Client: My target is a phage tail assembly protein from Bacillota, possibly just one domain of it.

Target sequence: MEKLILKKPLEYEGKKYEELQYDLDKLTGDDLLTVEAEVTISGTLAPVMDLSKAYQAAVFARSAKIDYAMMRKLSAKDFTNATSAVMAFFGE

Starting minibinder: QSIFDKYMEEAKYFLQSAYIQYKKIKRAGKMTKEELAELLYNHGMAEKKLAKAEEVAKKYGANEIEKAALIEWAIQIDIVAKMIAKLIANN

A model of the two together, with the target as the first chain:
């Protein structure tokens, strides 16, 4: 279990978040394929999906068990930190 | 299709090529000198093309979308560089 400490706290659906807890190691191949399908249906097309910001954000959201819409409300810095963590995980 | 867009697409292509090769080598558990040379070439070309995109952007004045793209892909290029460095250290 990892945590992302938010540079800018976020309020979402009546709850205030100062950090997001996530666990990329719990993700299965089924999780990643499901996220890829969802992102593709939403209009993201990429030759190498691992390098897509939209895919990276969706993978993070699934690992944190939060709505994708919440990722869109993060500050740019927090969004970048979250997606960079996923990109680094893809390289492990 | 601007010259900026051309260089950005080339940078993305080369970084994608480096990343695909990195994953193949990681899966194989070993790396030849030829594979390392290909990794370094593709990653270096990604850096070179991003630098060309940045040069063009400075000449014409990049908009906010273009500035964000330059930052984003520079970060991804750096992350892949660290992957390659770790691969080299382990081989």
């Amino acid at each position: 279990m990892e945590k992302l400490i938010l540079k800018k706290p976020l309020e979402y659906e009546g709850k205030k978040y100062e950090e997001l807890q996530y666990d990329l190691d719990k993700l299965t191949g089924d999780d990643l394929l499901t996220v890829e399908a969802e992102v593709t249906i939403s209009g993201t097309l990429a030759p190498v999906m691992d390098l897509s910001k939209a895919y990276q954000a969706a993978v993070f959201a699934r690992s944190a068990k939060i709505d994708y819409a919440m990722m869109r409300k993060l500050s740019a810095k927090d969004f970048t930190n979250a997606t960079s963590a996923v990109m680094a995980f893809f390289g492990e | 299709q601007s010259i900026f867009d051309k260089y950005m697409e080339e940078a993305k292509y080369f970084l994608q090529s480096a990343y695909i090769q990195y994953k193949k080598i990681k899966r194989a558990g070993k790396m030849t000198k030829e594979e390392l040379a290909e990794l370094l070439y593709n990653h270096g070309m990604a850096e070179k093309k991003l630098a060309k995109a940045e040069e063009v952007a400075k000449k014409y004045g990049a908009n906010e979308i273009e500035k964000a793209a330059l930052i984003e892909w520079a970060i991804q290029i750096d992350i892949v560089a660290k992957m390659i460095a770790k691969l080299i250290a382990n081989n």

Where is the site?

Consultant: It spans the target's loop from Pro47 to Ser52, nearby helical Lys53 and Gln56, and the stretch from Thr80 to Glu92. The binder faces it with helices 1 and 3. All structures and outcomes here are computed, with binding predicted from a model's interface score rather than measured.

Client: What do I75N and Q76F do to the binder?

Consultant: In helix 3, Ile75 grazes target Thr80 and Ser84, while Gln76 hydrogen-bonds to target Gln56 and the Leu51 backbone. The candidate is inferior by the score, with no reliable pose. Phenylalanine cannot form those bonds, which may contribute.

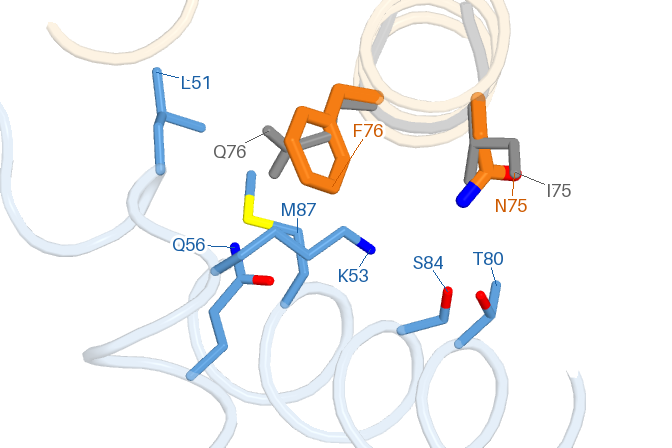
Q76F and I75N overlaid on the earlier pose near target Leu51, Gln56 and Thr80, with old side chains gray, new ones orange and target residues blue. The close-ups each come from a single predicted structure, whose polar contacts are dashed; the description keeps to bonds found in a majority of the models.

Client: And E72R with Q76M?

Consultant: Binder Glu72 rests against target Lys53, and Gln76 is again replaced. The pair is predicted to impair binding, and placement becomes uncertain. Arginine may repel that lysine, while methionine lacks glutamine's amide.

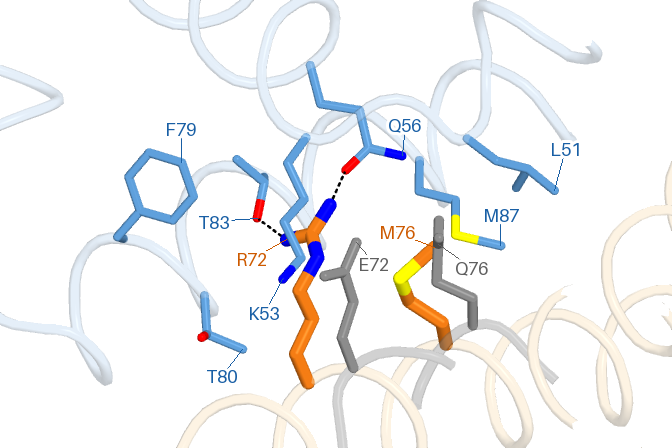
Q76M and E72R beside target Leu51, Lys53 and Gln56.

Client: How about Q16V, Y19L and Y22S in helix 1?

Consultant: Gln16 contacts target Val48 and Leu51. Tyr19 lies against target Val48, Asp50 and Met87, hydrogen-bonding to Asp50 and the Phe90 backbone; Tyr22 bonds to the target's Gly91 backbone. This candidate is inferior by the score and has no dependable pose. Losing both tyrosines plausibly costs packing and hydrogen bonds.

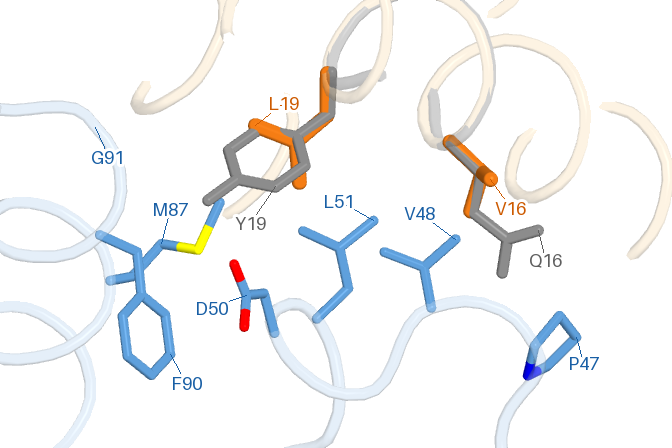
Y19L and Q16V overlaid on the earlier pose near target Val48, Asp50 and Leu51.

Client: What about Q76M with M83E?

Consultant: Besides replacing Gln76, this removes binder Met83, which sits against target Met87 and Gly91. Predicted binding is impaired, with no clear docking. A charge probably suits that nonpolar patch poorly, though either change could be responsible.

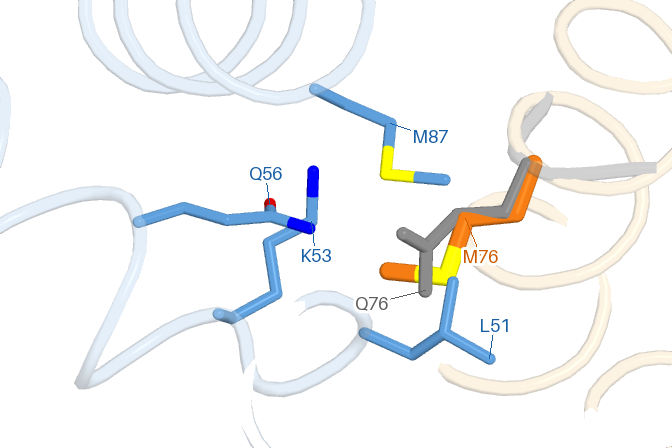
Q76M overlaid on the earlier pose near target Leu51 and Gln56.

Client: Suppose we combine K26E and E72F.

Consultant: Binder Lys26 touches target Glu92 and bonds to its backbone; Glu72 meets target Lys53. By the score, the combination is inferior. No pose is trustworthy, but placing glutamate beside Glu92 may cause repulsion.

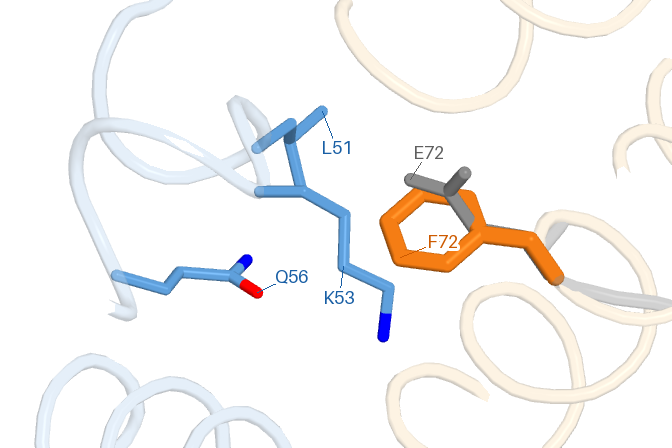
E72F overlaid on the earlier pose near target Lys53 and Gln56.

Client: And Q16L, Y19K and K23W?

Consultant: Gln16 and Tyr19 cover the target loop, and Lys23 hydrogen-bonds to the target's Phe90 backbone. These changes are predicted to impair binding, leaving the pose unresolved. Lysine could pair with target Asp50, but probably cannot replace the tyrosine ring's packing.

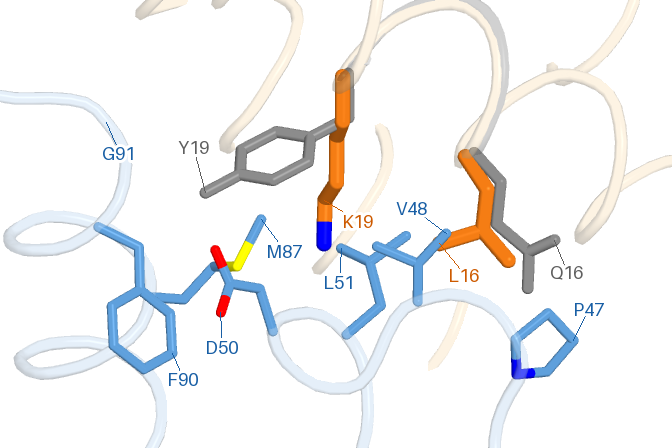
Y19K and Q16L overlaid on the earlier pose near target Val48, Asp50 and Leu51.

Client: What of L15V with M83L?

Consultant: Binder Leu15 brushes target Leu51, and Met83 meets target Met87 and Gly91. The candidate is inferior by the score, without a convincing pose. Both remain hydrophobic, so reach or shape may matter.

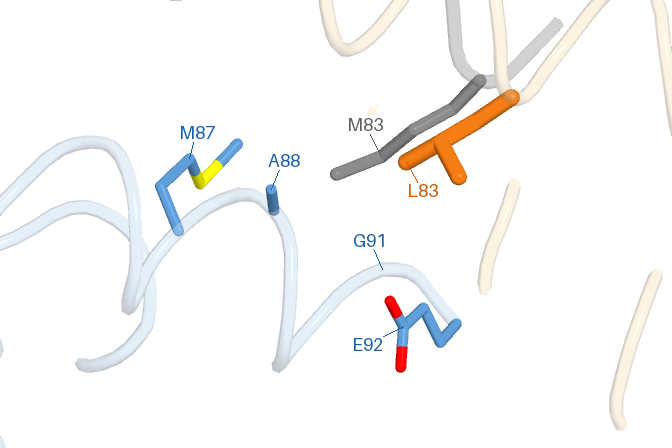
M83L beside target Met87 and Gly91.

Client: How do Y22F and Q76L fare?

Consultant: Binder Tyr22 bonds to target Gly91, and Gln76 to target Leu51 and Gln56. Together they are predicted to impair binding, and docking is uncertain. Each removes a hydrogen-bonding group, a plausible cause.

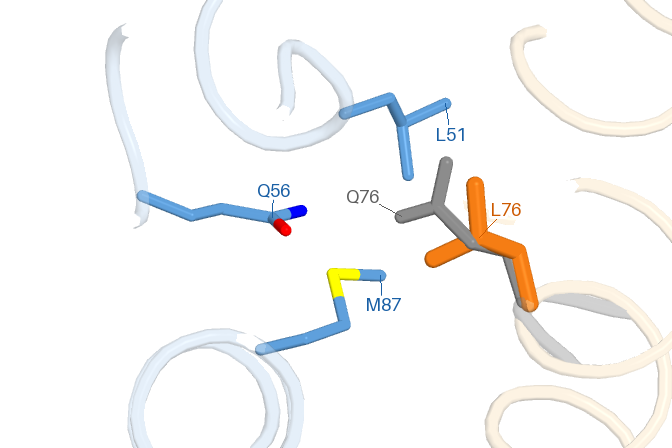
Q76L overlaid on the earlier pose near target Leu51 and Gln56.

Client: And Q76M with V80A?

Consultant: Binder Val80 only skims target Met87, while Gln76 supplies its polar bonds. This is inferior by the score, again with no reliable pose. Gln76 replacements keep recurring in such candidates, suggesting its amide matters, although none isolates it.

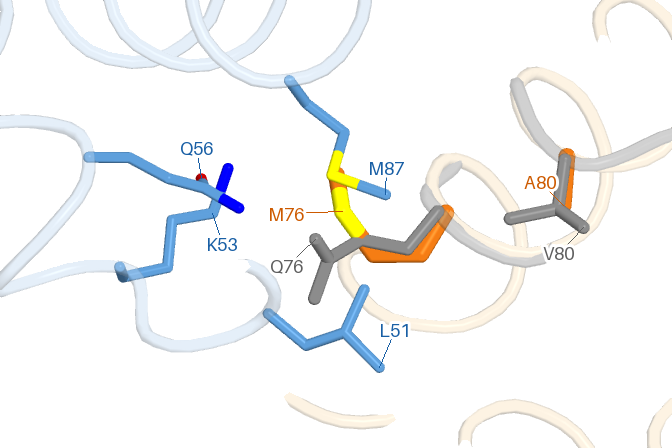
Q76M and V80A overlaid on the earlier pose near target Leu51, Gln56 and Met87.

Client: What about I71T with I75V?

Consultant: Binder Ile71 has no persistent target contact, and Ile75 grazes target Thr80 and Ser84. The pair is predicted to improve binding, so this becomes the working design. Thr71 stays clear of the target and Val75 grazes the same residues, leaving the gain unexplained by their contacts.

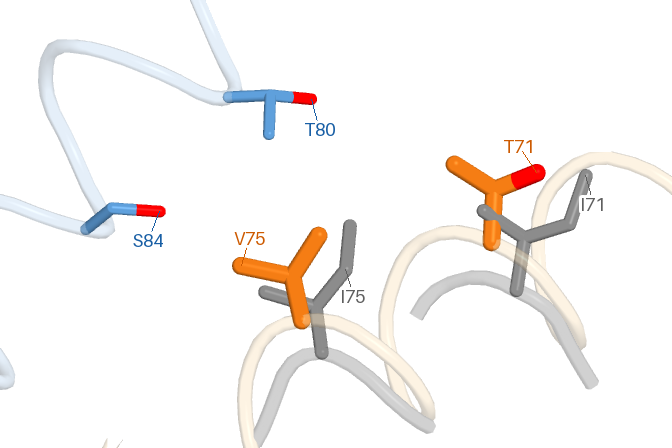
I75V and I71T with target Thr80 and Ser84.

Client: From there, Q16N and K23R?

Consultant: Binder Gln16 now touches target Pro47, Val48 and Leu51, while Lys23 bonds to the target's Phe90 backbone. The candidate is far inferior by the score, with no settled pose. Both changes keep similar chemistry, so side-chain length and geometry may be critical.

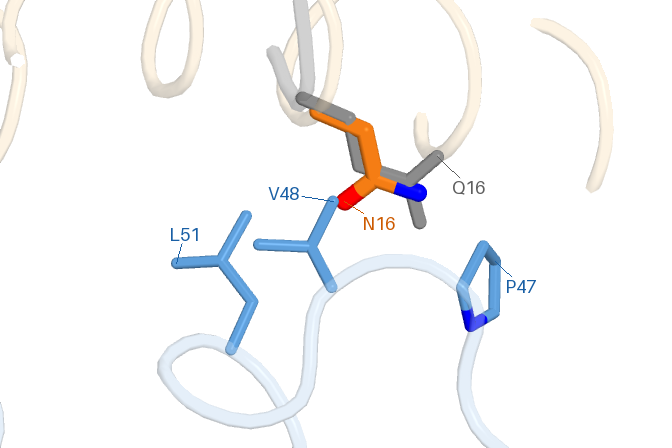
Q16N beside target Pro47, Val48 and Leu51.

Client: And Y22A with V80A?

Consultant: Binder Tyr22 covers and bonds to target Gly91; Val80 skims target Met87. They are predicted to impair binding severely, and no clear pose emerges. Glycine leaves backbone exposed for a ring to lie against, which alanine probably cannot reach.

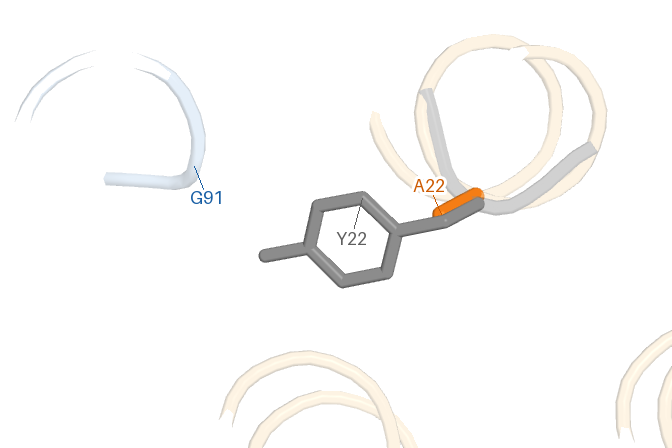
Y22A overlaid on the earlier pose near target Gly91.

Client: What happens with E35D, E72F and V75I?

Consultant: Glu35, in binder helix 2, has no lasting target contact. Glu72 touches target Lys53 and here bonds to target Thr80, while Val75 grazes Thr80 and Ser84. The candidate is far superior by the score and becomes the working design.

Phe72 lies against target Lys53 and Gln56, Asp35 stays away, and the restored Ile75 still only grazes. Binder Gln76 loses its bond to the target's Leu51 backbone. The ring may cover the nonpolar stems of Lys53 and Gln56, but its share is not isolated. The earlier E72F candidate was inferior, perhaps because of K26E or the different background.

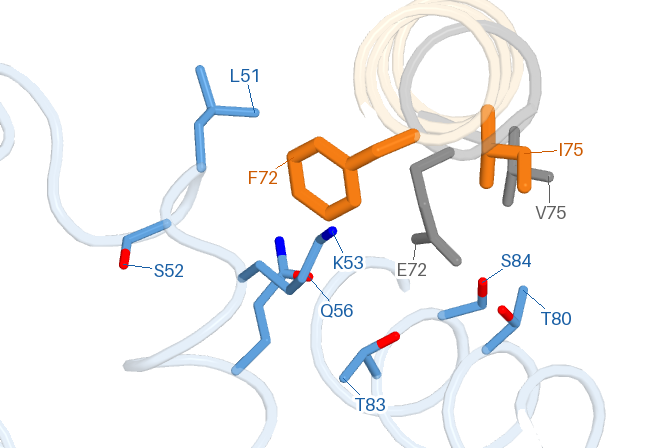
E72F and V75I near target Lys53, Gln56, Thr80 and Ser84.

Client: How about K23V with I79M?

Consultant: Binder Lys23 bonds to the target's Phe90 backbone, and Ile79 nestles against target Ser84 and Met87. Predicted binding is greatly impaired. Met79 additionally reaches target Ala88, but Val23 loses contact and binder Tyr22 stops resting on Gly91. Those losses may outweigh the added contact.

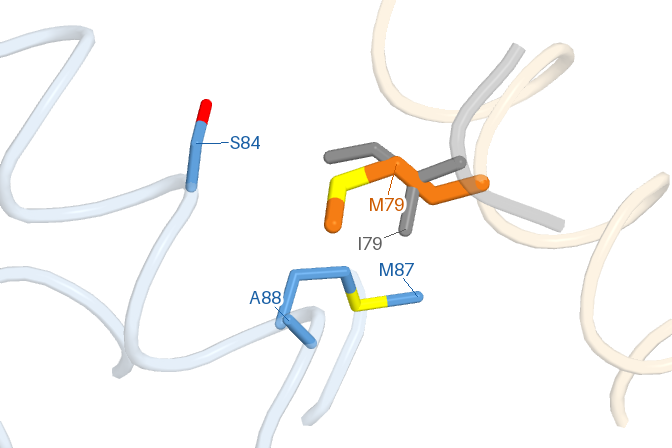
I79M beside target Ser84, Met87 and Ala88.

Client: And F72E, W73Y and I75T?

Consultant: Binder Phe72 covers target Lys53 and Gln56, Trp73 contacts target Leu51, and Ile75 skims Thr80 and Ser84. By the score this is far inferior, with placement uncertain. Reduced hydrophobic surface along helix 3 is a possible reason.

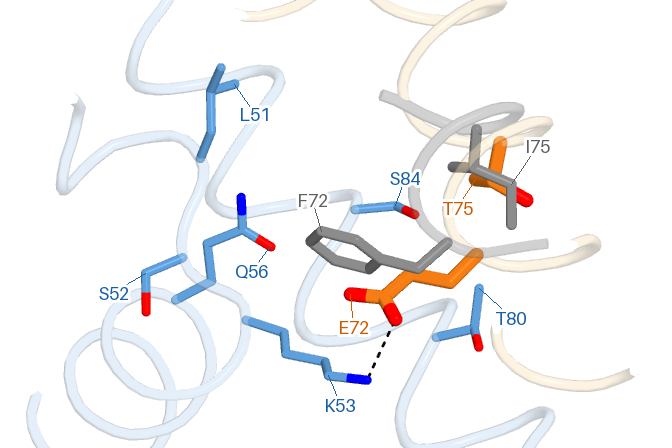
F72E and I75T near target Lys53, Gln56, Thr80 and Ser84.

Client: What about Q16L with F72L?

Consultant: Binder Gln16 meets target Pro47, Val48 and Leu51, and Phe72 meets Lys53 and Gln56. The pair is predicted to impair binding sharply, with no dependable pose. Leucine may be a poor substitute for the flat ring, the glutamine, or both.

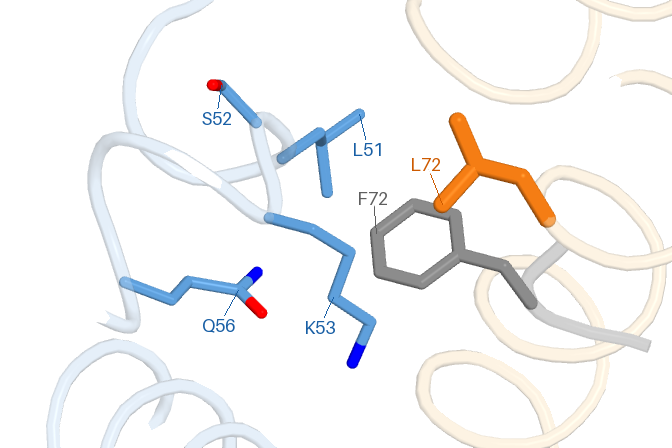
F72L beside target Lys53 and Gln56.

Client: Which design is best overall?

Consultant: The working design carrying E35D, I71T and E72F, with Ile75 restored. It is far superior to the start by the score, and its predicted interface is confident.

Final sequence: QSIFDKYMEEAKYFLQSAYIQYKKIKRAGKMTKEDLAELLYNHGMAEKKLAKAEEVAKKYGANEIEKAALTFWAIQIDIVAKMIAKLIANN

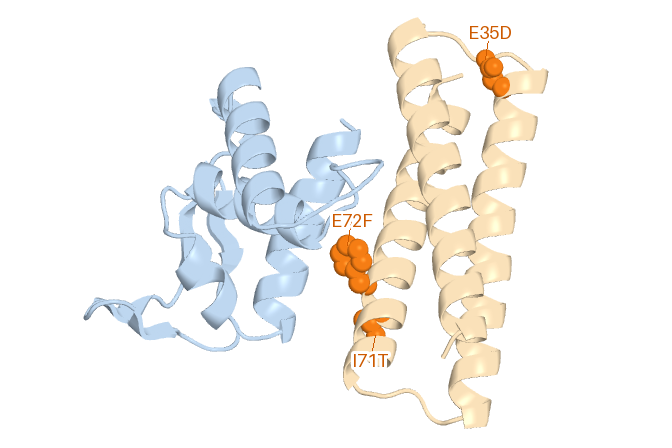
The final complex, target pale blue and binder pale orange, with side chains differing from the start as orange spheres.

Client: So what does this target want?

Consultant: The predictions favor surrounding the target's Val48 and Leu51 with binder Leu15, Gln16, Tyr19, Ile20 and Trp73, with Tyr19 also hydrogen-bonding to target Asp50. They favor hydrogen-bond donors, binder Tyr22, Lys23 and Lys26, along the target backbone from Phe90 to Glu92. On helix 3, they favor aromatic Phe72 against target Lys53 and Gln56, Gln76's amide bonding to Gln56, and hydrophobic Ile79 and Met83 against target Met87.

They disfavor nonpolar replacements for binder Gln76, glutamate at binder positions 26 or 83, and losing the helix 1 tyrosines. Because every candidate combines changes, these preferences for individual positions remain inferences.